# Side-chain swaps in a nanobody against an FDX-ACB domain

The target is the FDX-ACB domain of the phenylalanine--tRNA ligase beta subunit.

Target sequence: SKFPSNRRDIAILVQESVNIGDILTAIEKVGGNQLVDLNLFDVYKGKGIEPNYKSLAIALTLQSVDRTLEEKDINLVVDNVVATLAEQFNASLR

Starting nanobody, numbered sequentially rather than by an antibody scheme: EVQLLESGGGEVQPGGSLRLSCAASGFTLSDYLMSWYRQAPGKQREWVSHITSDGSTYYAESVKGRFTISRDNAKNTLYLQMSSLRAEDTAVYYCARVNYSLGGFLDVWGQGTLVTVKP

Here is the predicted structure of the unmutated complex.
Amino acid sequence: SKFPSNRRDIAILVQESVNIGDILTAIEKVGGNQLVDLNLFDVYKGKGIEPNYKSLAIALTLQSVDRTLEEKDINLVVDNVVATLAEQFNASLR
Amino acid sequence: EVQLLESGGGEVQPGGSLRLSCAASGFTLSDYLMSWYRQAPGKQREWVSHITSDGSTYYAESVKGRFTISRDNAKNTLYLQMSSLRAEDTAVYYCARVNYSLGGFLDVWGQGTLVTVKP
Repeated sequence: SKFPSNRRDIAILVQESVNIGDILTAIEKVGGNQLVDLNLFDVYKGKGIEPNYKSLAIALTLQSVDRTLEEKDINLVVDNVVATLAEQFNASLR
Repeated sequence: EVQLLESGGGEVQPGGSLRLSCAASGFTLSDYLMSWYRQAPGKQREWVSHITSDGSTYYAESVKGRFTISRDNAKNTLYLQMSSLRAEDTAVYYCARVNYSLGGFLDVWGQGTLVTVKP
């Protein structure tokens, strides 16, 4: 695409038993055609995180094939991702 | 200065109702995903509800059908209408703003308002 891409990062806290692959699959499904890249770039378990939890840092890259995405377009996709993860996995934002 | 101020907490009997308010200042509330979280003593902070910038609403399974998130854009105020309250709903309730430009954090929190459901 000739139009700019936009990156937004989210950091979520989930129970250790939650499968990371299931999270990434859910994000891909909800993000649709405008989600052009999805990258888990950190997994943290340790000090500051309760023993049965883990923190995931995930980069979402958004792009349209036919226009420049506006902030409201980006926010809507990311809102839907965050809301889906909260409902499906009881994920909390950090 | 950006601030959130919760109010409306108190004691209530099981089956009762409360409405929590969260007055926002220093920003336009409808520009952000806004959330309610709660924390009971000795427990991890728990997500309760989201309202997205376009007005879509989302709920944790534990509160679905009993709690309603809403906002009044003219008053720049977020609400949580709670009904059919149970002892397990006892917690300090916080409203929070999500900011994706800073890495998707809950970057502003209120001081919280205590809800106690008597056994």

All structures and outcomes here are computed, not measured, and real binding may differ.

## CDR3 and CDR2 contacts

The binder's Phe105, in CDR3, rests against the target's Arg94. Is the swap F105M beneficial, detrimental or neutral?

It is predicted to be beneficial, and this mutant becomes the current lead. Met105 meets the same arginine, so the contacts alone do not explain the gain.

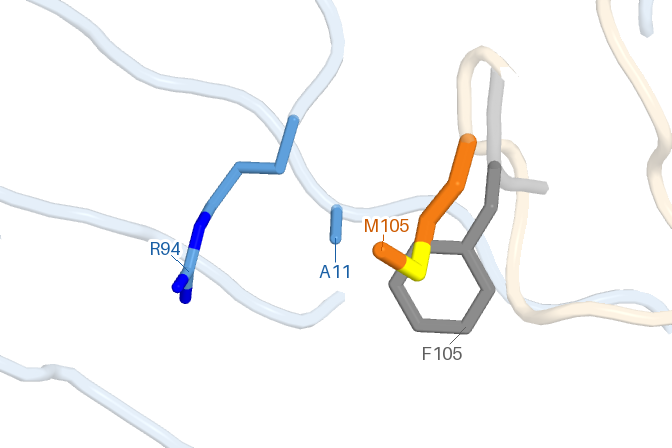
F105M beside target Ala11 and Arg94, with the old side chain gray, the new one orange and target residues blue. These views use one predicted model apiece and draw its polar contacts as dashes; the text counts only contacts that most of the models share.

Tyr58, in the binder's CDR2, lies against Ala83 on a target helix. Does Y58L reduce affinity?

Yes, predicted affinity falls sharply, and Tyr58 stays. The mutant has no reliable modelled placement on the target. Leucine may be a poor substitute for the broad, flat ring that covers the small alanine.

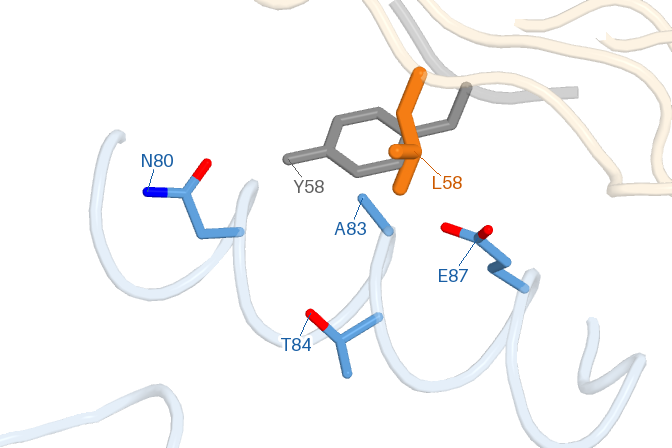
Y58L with target Asn80, Ala83, Thr84 and Glu87.

The binder's Tyr100, in CDR3, touches target Asn75, Val78, Asp79 and Val82, and hydrogen-bonds to the backbone and side chain of Asp79. Would Y100I hurt binding?

Yes, binding is expected to suffer badly, so the lead is unchanged. No trustworthy complex emerges. Isoleucine lacks tyrosine's reach and its hydroxyl, which probably leaves Asp79 without an important partner.

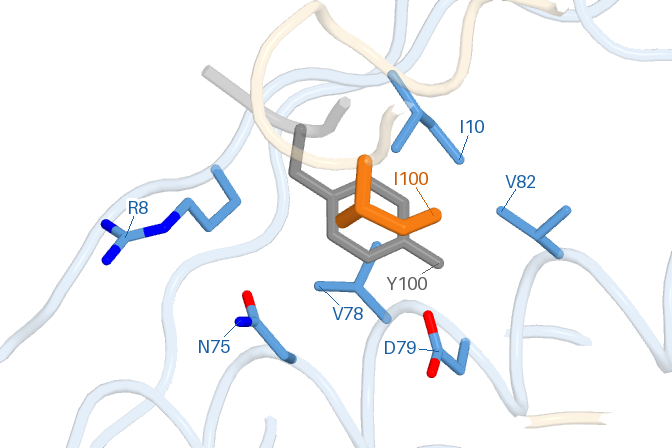
Y100I among target Asn75, Val78, Asp79 and Val82.

Gly103 of CDR3 makes a backbone-to-backbone hydrogen bond with Ala11 on a target strand. Does G103E count as helpful, harmful or neutral?

Very harmful, by prediction, and glycine is kept. The mutant's position on the target is uncertain. Such close backbone pairing may need glycine's flexibility, or leave no room for a charged side chain.

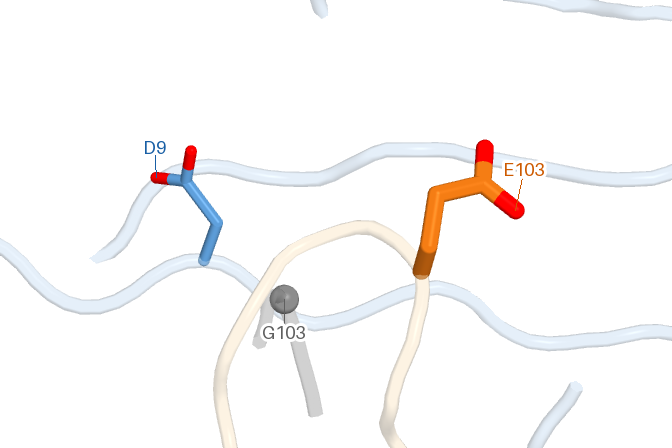
G103E laid onto the earlier design's pose, near target Asp9.

## CDR2 and CDR1 around the target's Asp79

The binder's Thr52, in CDR2, sits against target Asp79. Does T52R lower affinity?

Yes, computed affinity drops steeply, and the swap is set aside. Arginine could in principle pair with aspartate, but no dependable binding arrangement appears. It is probably too long for a site this close to the helix.

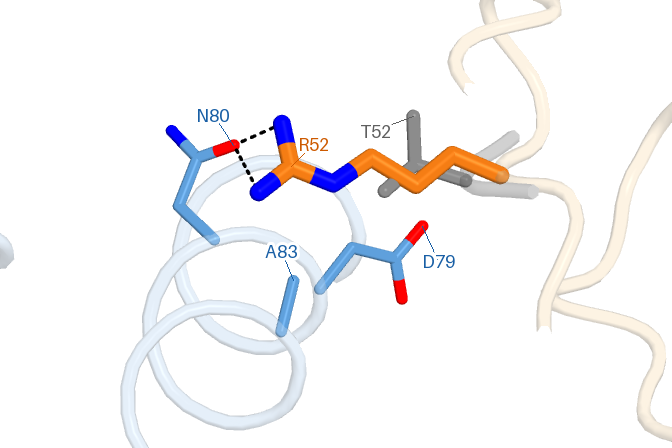
T52R facing target Asp79, Asn80 and Ala83.

T52I replaces that same threonine beside target Asp79 with isoleucine. Would binding suffer?

No, predicted binding improves greatly, and the current lead now carries F105M and T52I. Ile52 keeps the contact with Asp79 and also reaches target Asn80. Like threonine it branches at the beta carbon, so it plausibly preserves the fit while adding nonpolar surface.

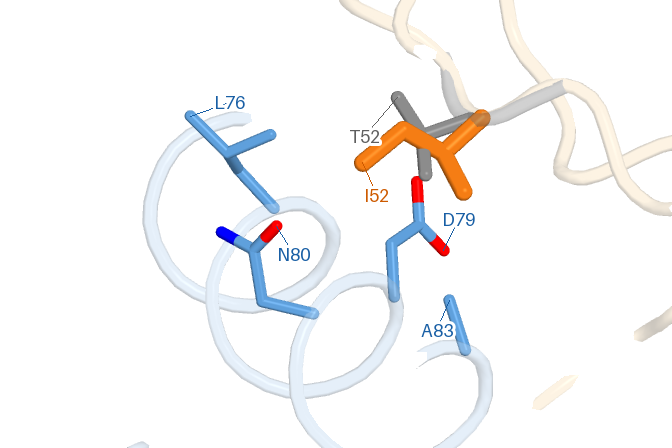
T52I with target Leu76, Asp79, Asn80 and Ala83.

Leu33, in the binder's CDR1, contacts target Asp79 and Val82. Is L33I a gain, a loss or neither?

A large predicted loss, so Leu33 remains. The mutant cannot be placed with confidence. Since the two side chains are isomers, shape is the likely cause: branching nearer the backbone may spoil the fit against Val82.

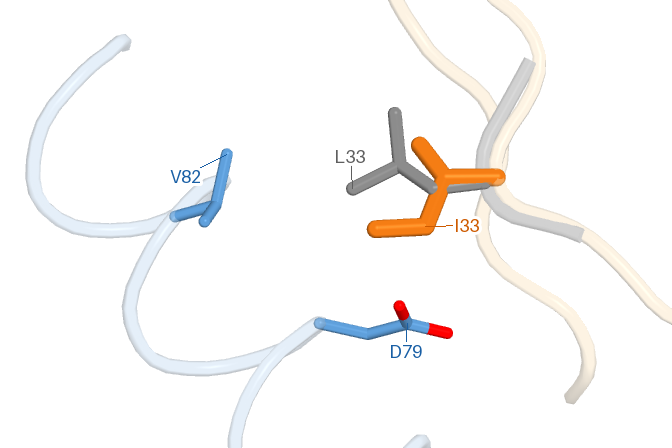
L33I laid onto the earlier design's pose, by target Asp79 and Val82.

The binder's Ile52 leans on target Asp79 and Asn80. Does I52L weaken binding?

Yes, modelled binding is much weaker, and the lead keeps Ile52. Leu52 touches the same residues and adds target Ala83, but the neighbouring binder Ser53 loses its backbone hydrogen bond to Asp79. Giving up the beta branch may shift the loop, at a cost the added contact cannot repay.

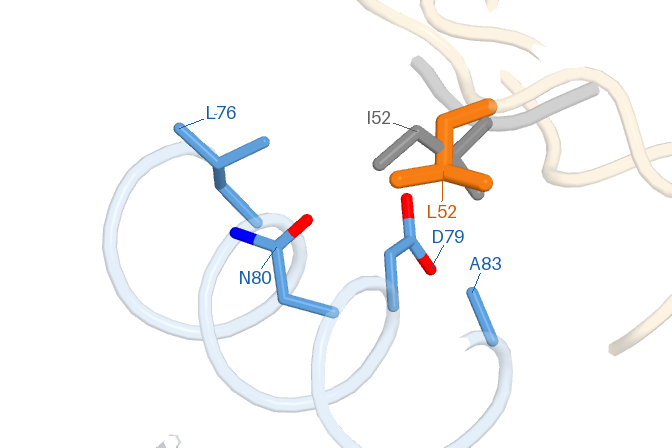
I52L with target Leu76, Asp79, Asn80 and Ala83.

## The target's Arg94 and its helix face

In the current lead, Met105 only grazes target Arg94. Would M105Q do binding any harm?

No, it is predicted to be essentially neutral, and methionine stays. Gln105 brushes the arginine just as lightly, suggesting that this position is exposed enough to accept a polar side chain.

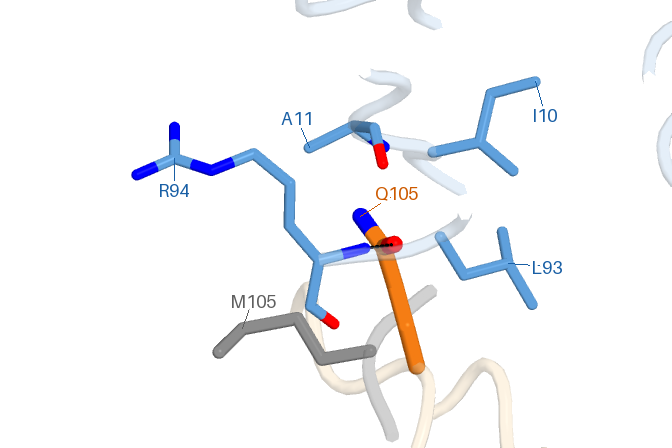
M105Q near target Ile10, Ala11, Leu93 and Arg94.

Ser53 of CDR2 hydrogen-bonds to target Asp79 through its backbone and its hydroxyl. Which describes S53I: beneficial, detrimental or neutral?

Beneficial, in the prediction, and S53I joins the current lead. Ile53 gives up the hydroxyl's bond but keeps the backbone's, and settles against target Asn75, Leu76 and Asp79. The binder's Met105 also closes onto Arg94. The wider packing appears to outweigh the lost polar contact.

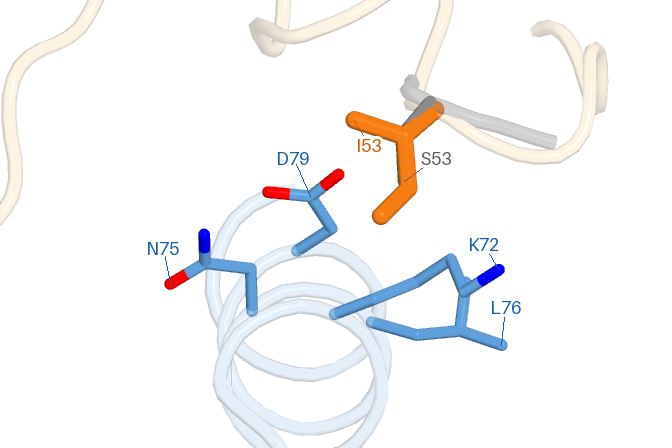
S53I alongside target Lys72, Asn75, Leu76 and Asp79.

The binder's Tyr100 now lies against target Val78, Asp79 and Val82, still hydrogen-bonded to Asp79. Does Y100F, which removes only the hydroxyl, reduce affinity?

Yes, predicted affinity is far lower, and tyrosine is retained. Phe100 keeps the packing and adds target Ile10, but its hydrogen bonding to Asp79 is gone. Elsewhere, binder Ser101 gains a hydrogen bond to target Glu71, while binder Ile52 and Ile53 lose their packing against Asn80 and Asp79 respectively, and binder Tyr59 loses its backbone bond to target Glu87. The hydroxyl seems to help align the wider interface.

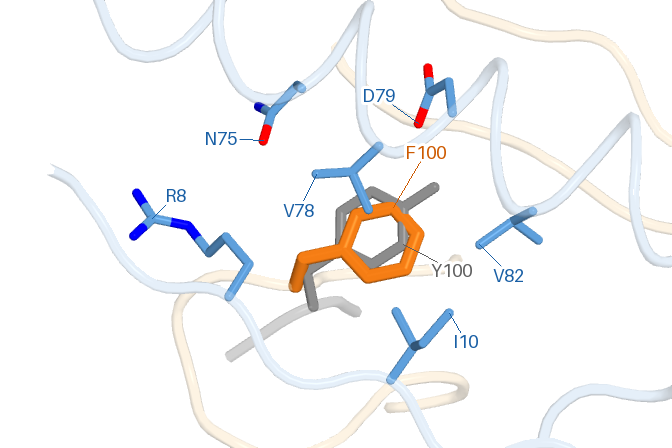
Y100F among target Ile10, Val78, Asp79 and Val82.

L33N puts an amide where the binder's Leu33 meets target Asp79 and Val82. Would it hurt binding?

Yes, binding is expected to suffer greatly, and the lead stands. No convincing complex is modelled. Together with L33I, this suggests that the site needs both leucine's nonpolar character and its particular shape.

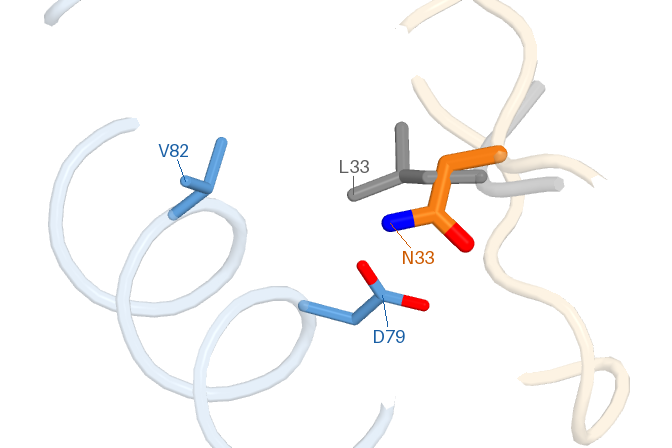
L33N beside target Asp79 and Val82.

The binder's Met105 now rests on target Arg94. Is M105I favorable, unfavorable or neutral?

Neutral, as computed, so the lead keeps Met105. Ile105 also contacts Arg94. Binder Gly104 gains a backbone bond to target Asp9, while binder Ile52 parts from target Asn80 and binder Tyr59 loses its bond to Glu87. These shifts may roughly cancel.

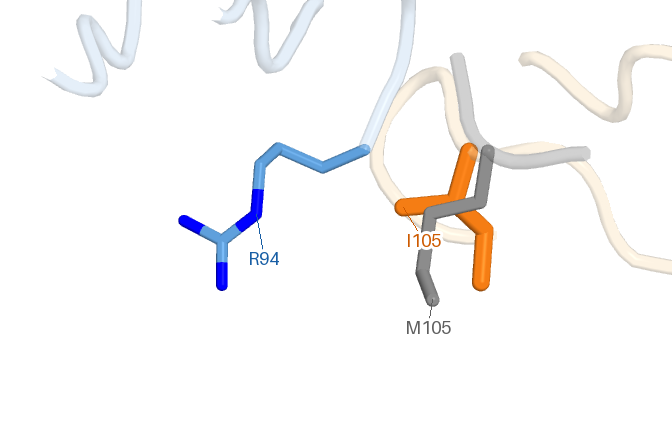
M105I next to target Arg94.

## Binder positions 100 and 53 along the helix

Tyr100 covers target Val78 and Val82 and hydrogen-bonds to Asp79. With Ile52 and Ile53 now in the binder, does Y100I lower affinity?

Yes, predicted affinity again falls a long way, and the swap is dropped. The mutant finds no reliable placement, so the added CDR2 packing apparently cannot stand in for the tyrosine.

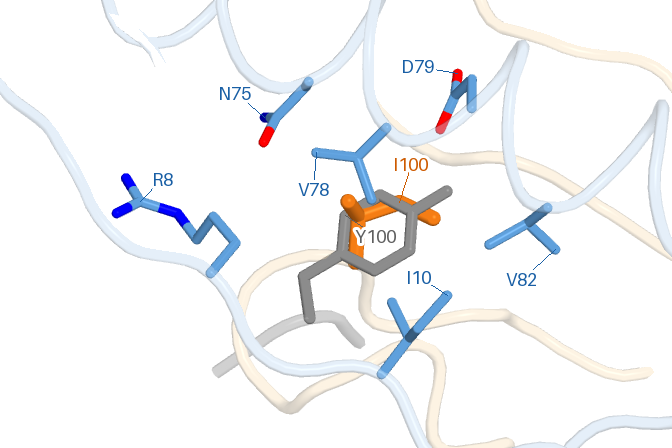
Y100I laid onto the earlier design's pose, with target Val78, Asp79 and Val82.

The binder's Ile53 touches target Asn75, Leu76 and Asp79, with a backbone hydrogen bond to the last. Would I53K damage binding?

Yes, the predicted damage is severe, and Ile53 stays. How this mutant would sit is unclear. Lysine may cover Leu76 poorly, and its charge could be unwelcome near the target's Lys72.

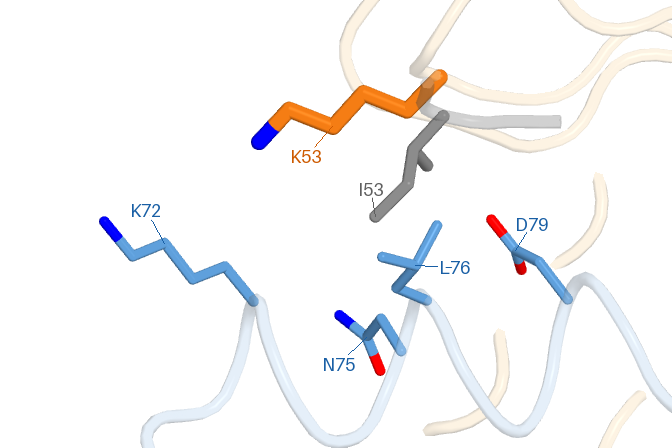
I53K with target Lys72, Asn75, Leu76 and Asp79.

I53A trims the same isoleucine, which spans target Asn75, Leu76 and Asp79, to a methyl group. Is that beneficial, detrimental or neutral?

It is predicted to be detrimental, though less so than lysine, and the lead is unchanged. Ala53 makes only faint contact with Asp79, and binder Met105 loses its packing against target Arg94. Alanine is probably too small to cover this patch.

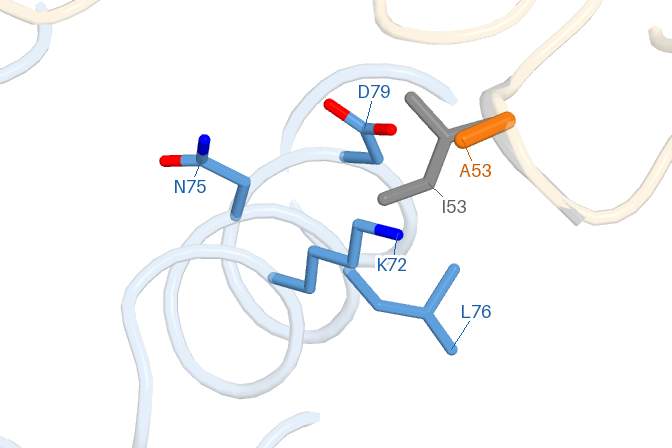
I53A with target Lys72, Asn75, Leu76 and Asp79.

Y100L puts leucine in place of the binder tyrosine that meets target Val78 and Val82 and bonds to Asp79. Does it reduce affinity?

Yes, expected affinity is greatly reduced, and Tyr100 remains. No credible bound arrangement results. As with isoleucine and phenylalanine, nonpolar bulk alone seems insufficient here.

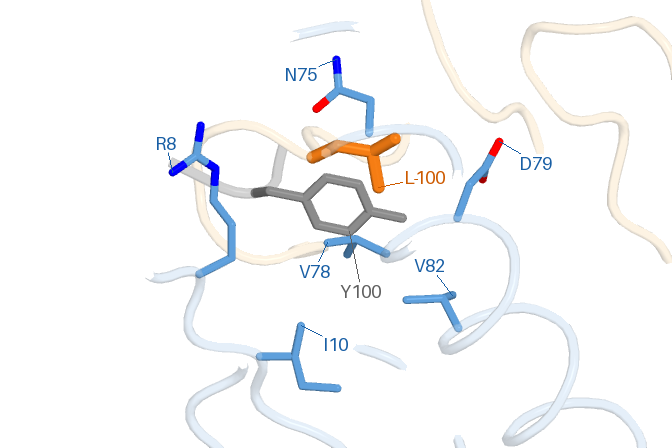
Y100L among target Val78, Asp79 and Val82.

Y100N gives the binder a short polar side chain where Tyr100 contacts target Val78, Asp79 and Val82. Would binding suffer?

Yes, predicted binding suffers heavily, and the lead holds. Asn100 touches Val78 and hydrogen-bonds to the side chain of Asp79, but loses Val82 and the bond to Asp79's backbone. Binder Lys64 gains contact with target Glu87, while binder Tyr37 and Ile53 lose their packing against target Ser92 and Asp79 respectively. The site probably needs the ring and the hydrogen-bond donor together.

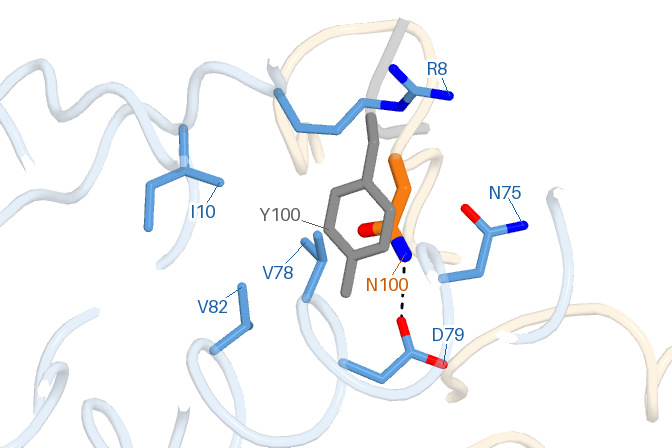
Y100N among target Val78, Asp79 and Val82.

## The whole interface

The best design overall carries T52I, S53I and F105M, and is predicted to bind far better than the starting nanobody.

Final sequence: EVQLLESGGGEVQPGGSLRLSCAASGFTLSDYLMSWYRQAPGKQREWVSHIIIDGSTYYAESVKGRFTISRDNAKNTLYLQMSSLRAEDTAVYYCARVNYSLGGMLDVWGQGTLVTVKP

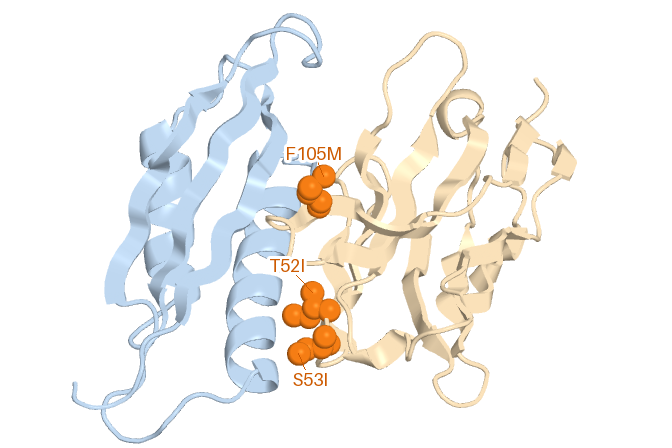
The final complex, with the target pale blue, the binder pale orange and the side chains changed by T52I, S53I and F105M as orange spheres.

What does this target want from a binder?

The predictions favor a close fit around the target's Asp79 and its helix. Binder position 100 needs tyrosine, whose ring covers Val78 and Val82 while its hydroxyl bonds to Asp79. Among the residues tried, isoleucine does best at binder positions 52 and 53, leucine at 33 and tyrosine at 58. Glycine is favored at 103, where the backbone pairs with the target's Ala11. Position 105 is more forgiving: methionine beats phenylalanine, and glutamine or isoleucine does about as well as methionine. The binder's Tyr37, Val98 and Leu106 meet target Leu93, and its Trp47 meets Ala86 and Glu87, though no swap tests these positions.

The predictions disfavor long charged side chains at 52, 53 and 103, even where a salt bridge looks plausible, along with alanine at 53, asparagine at 33 and loss of either the ring or the hydroxyl at 100. They also warn against treating leucine and isoleucine as interchangeable, since positions 33 and 52 have strong and opposite preferences.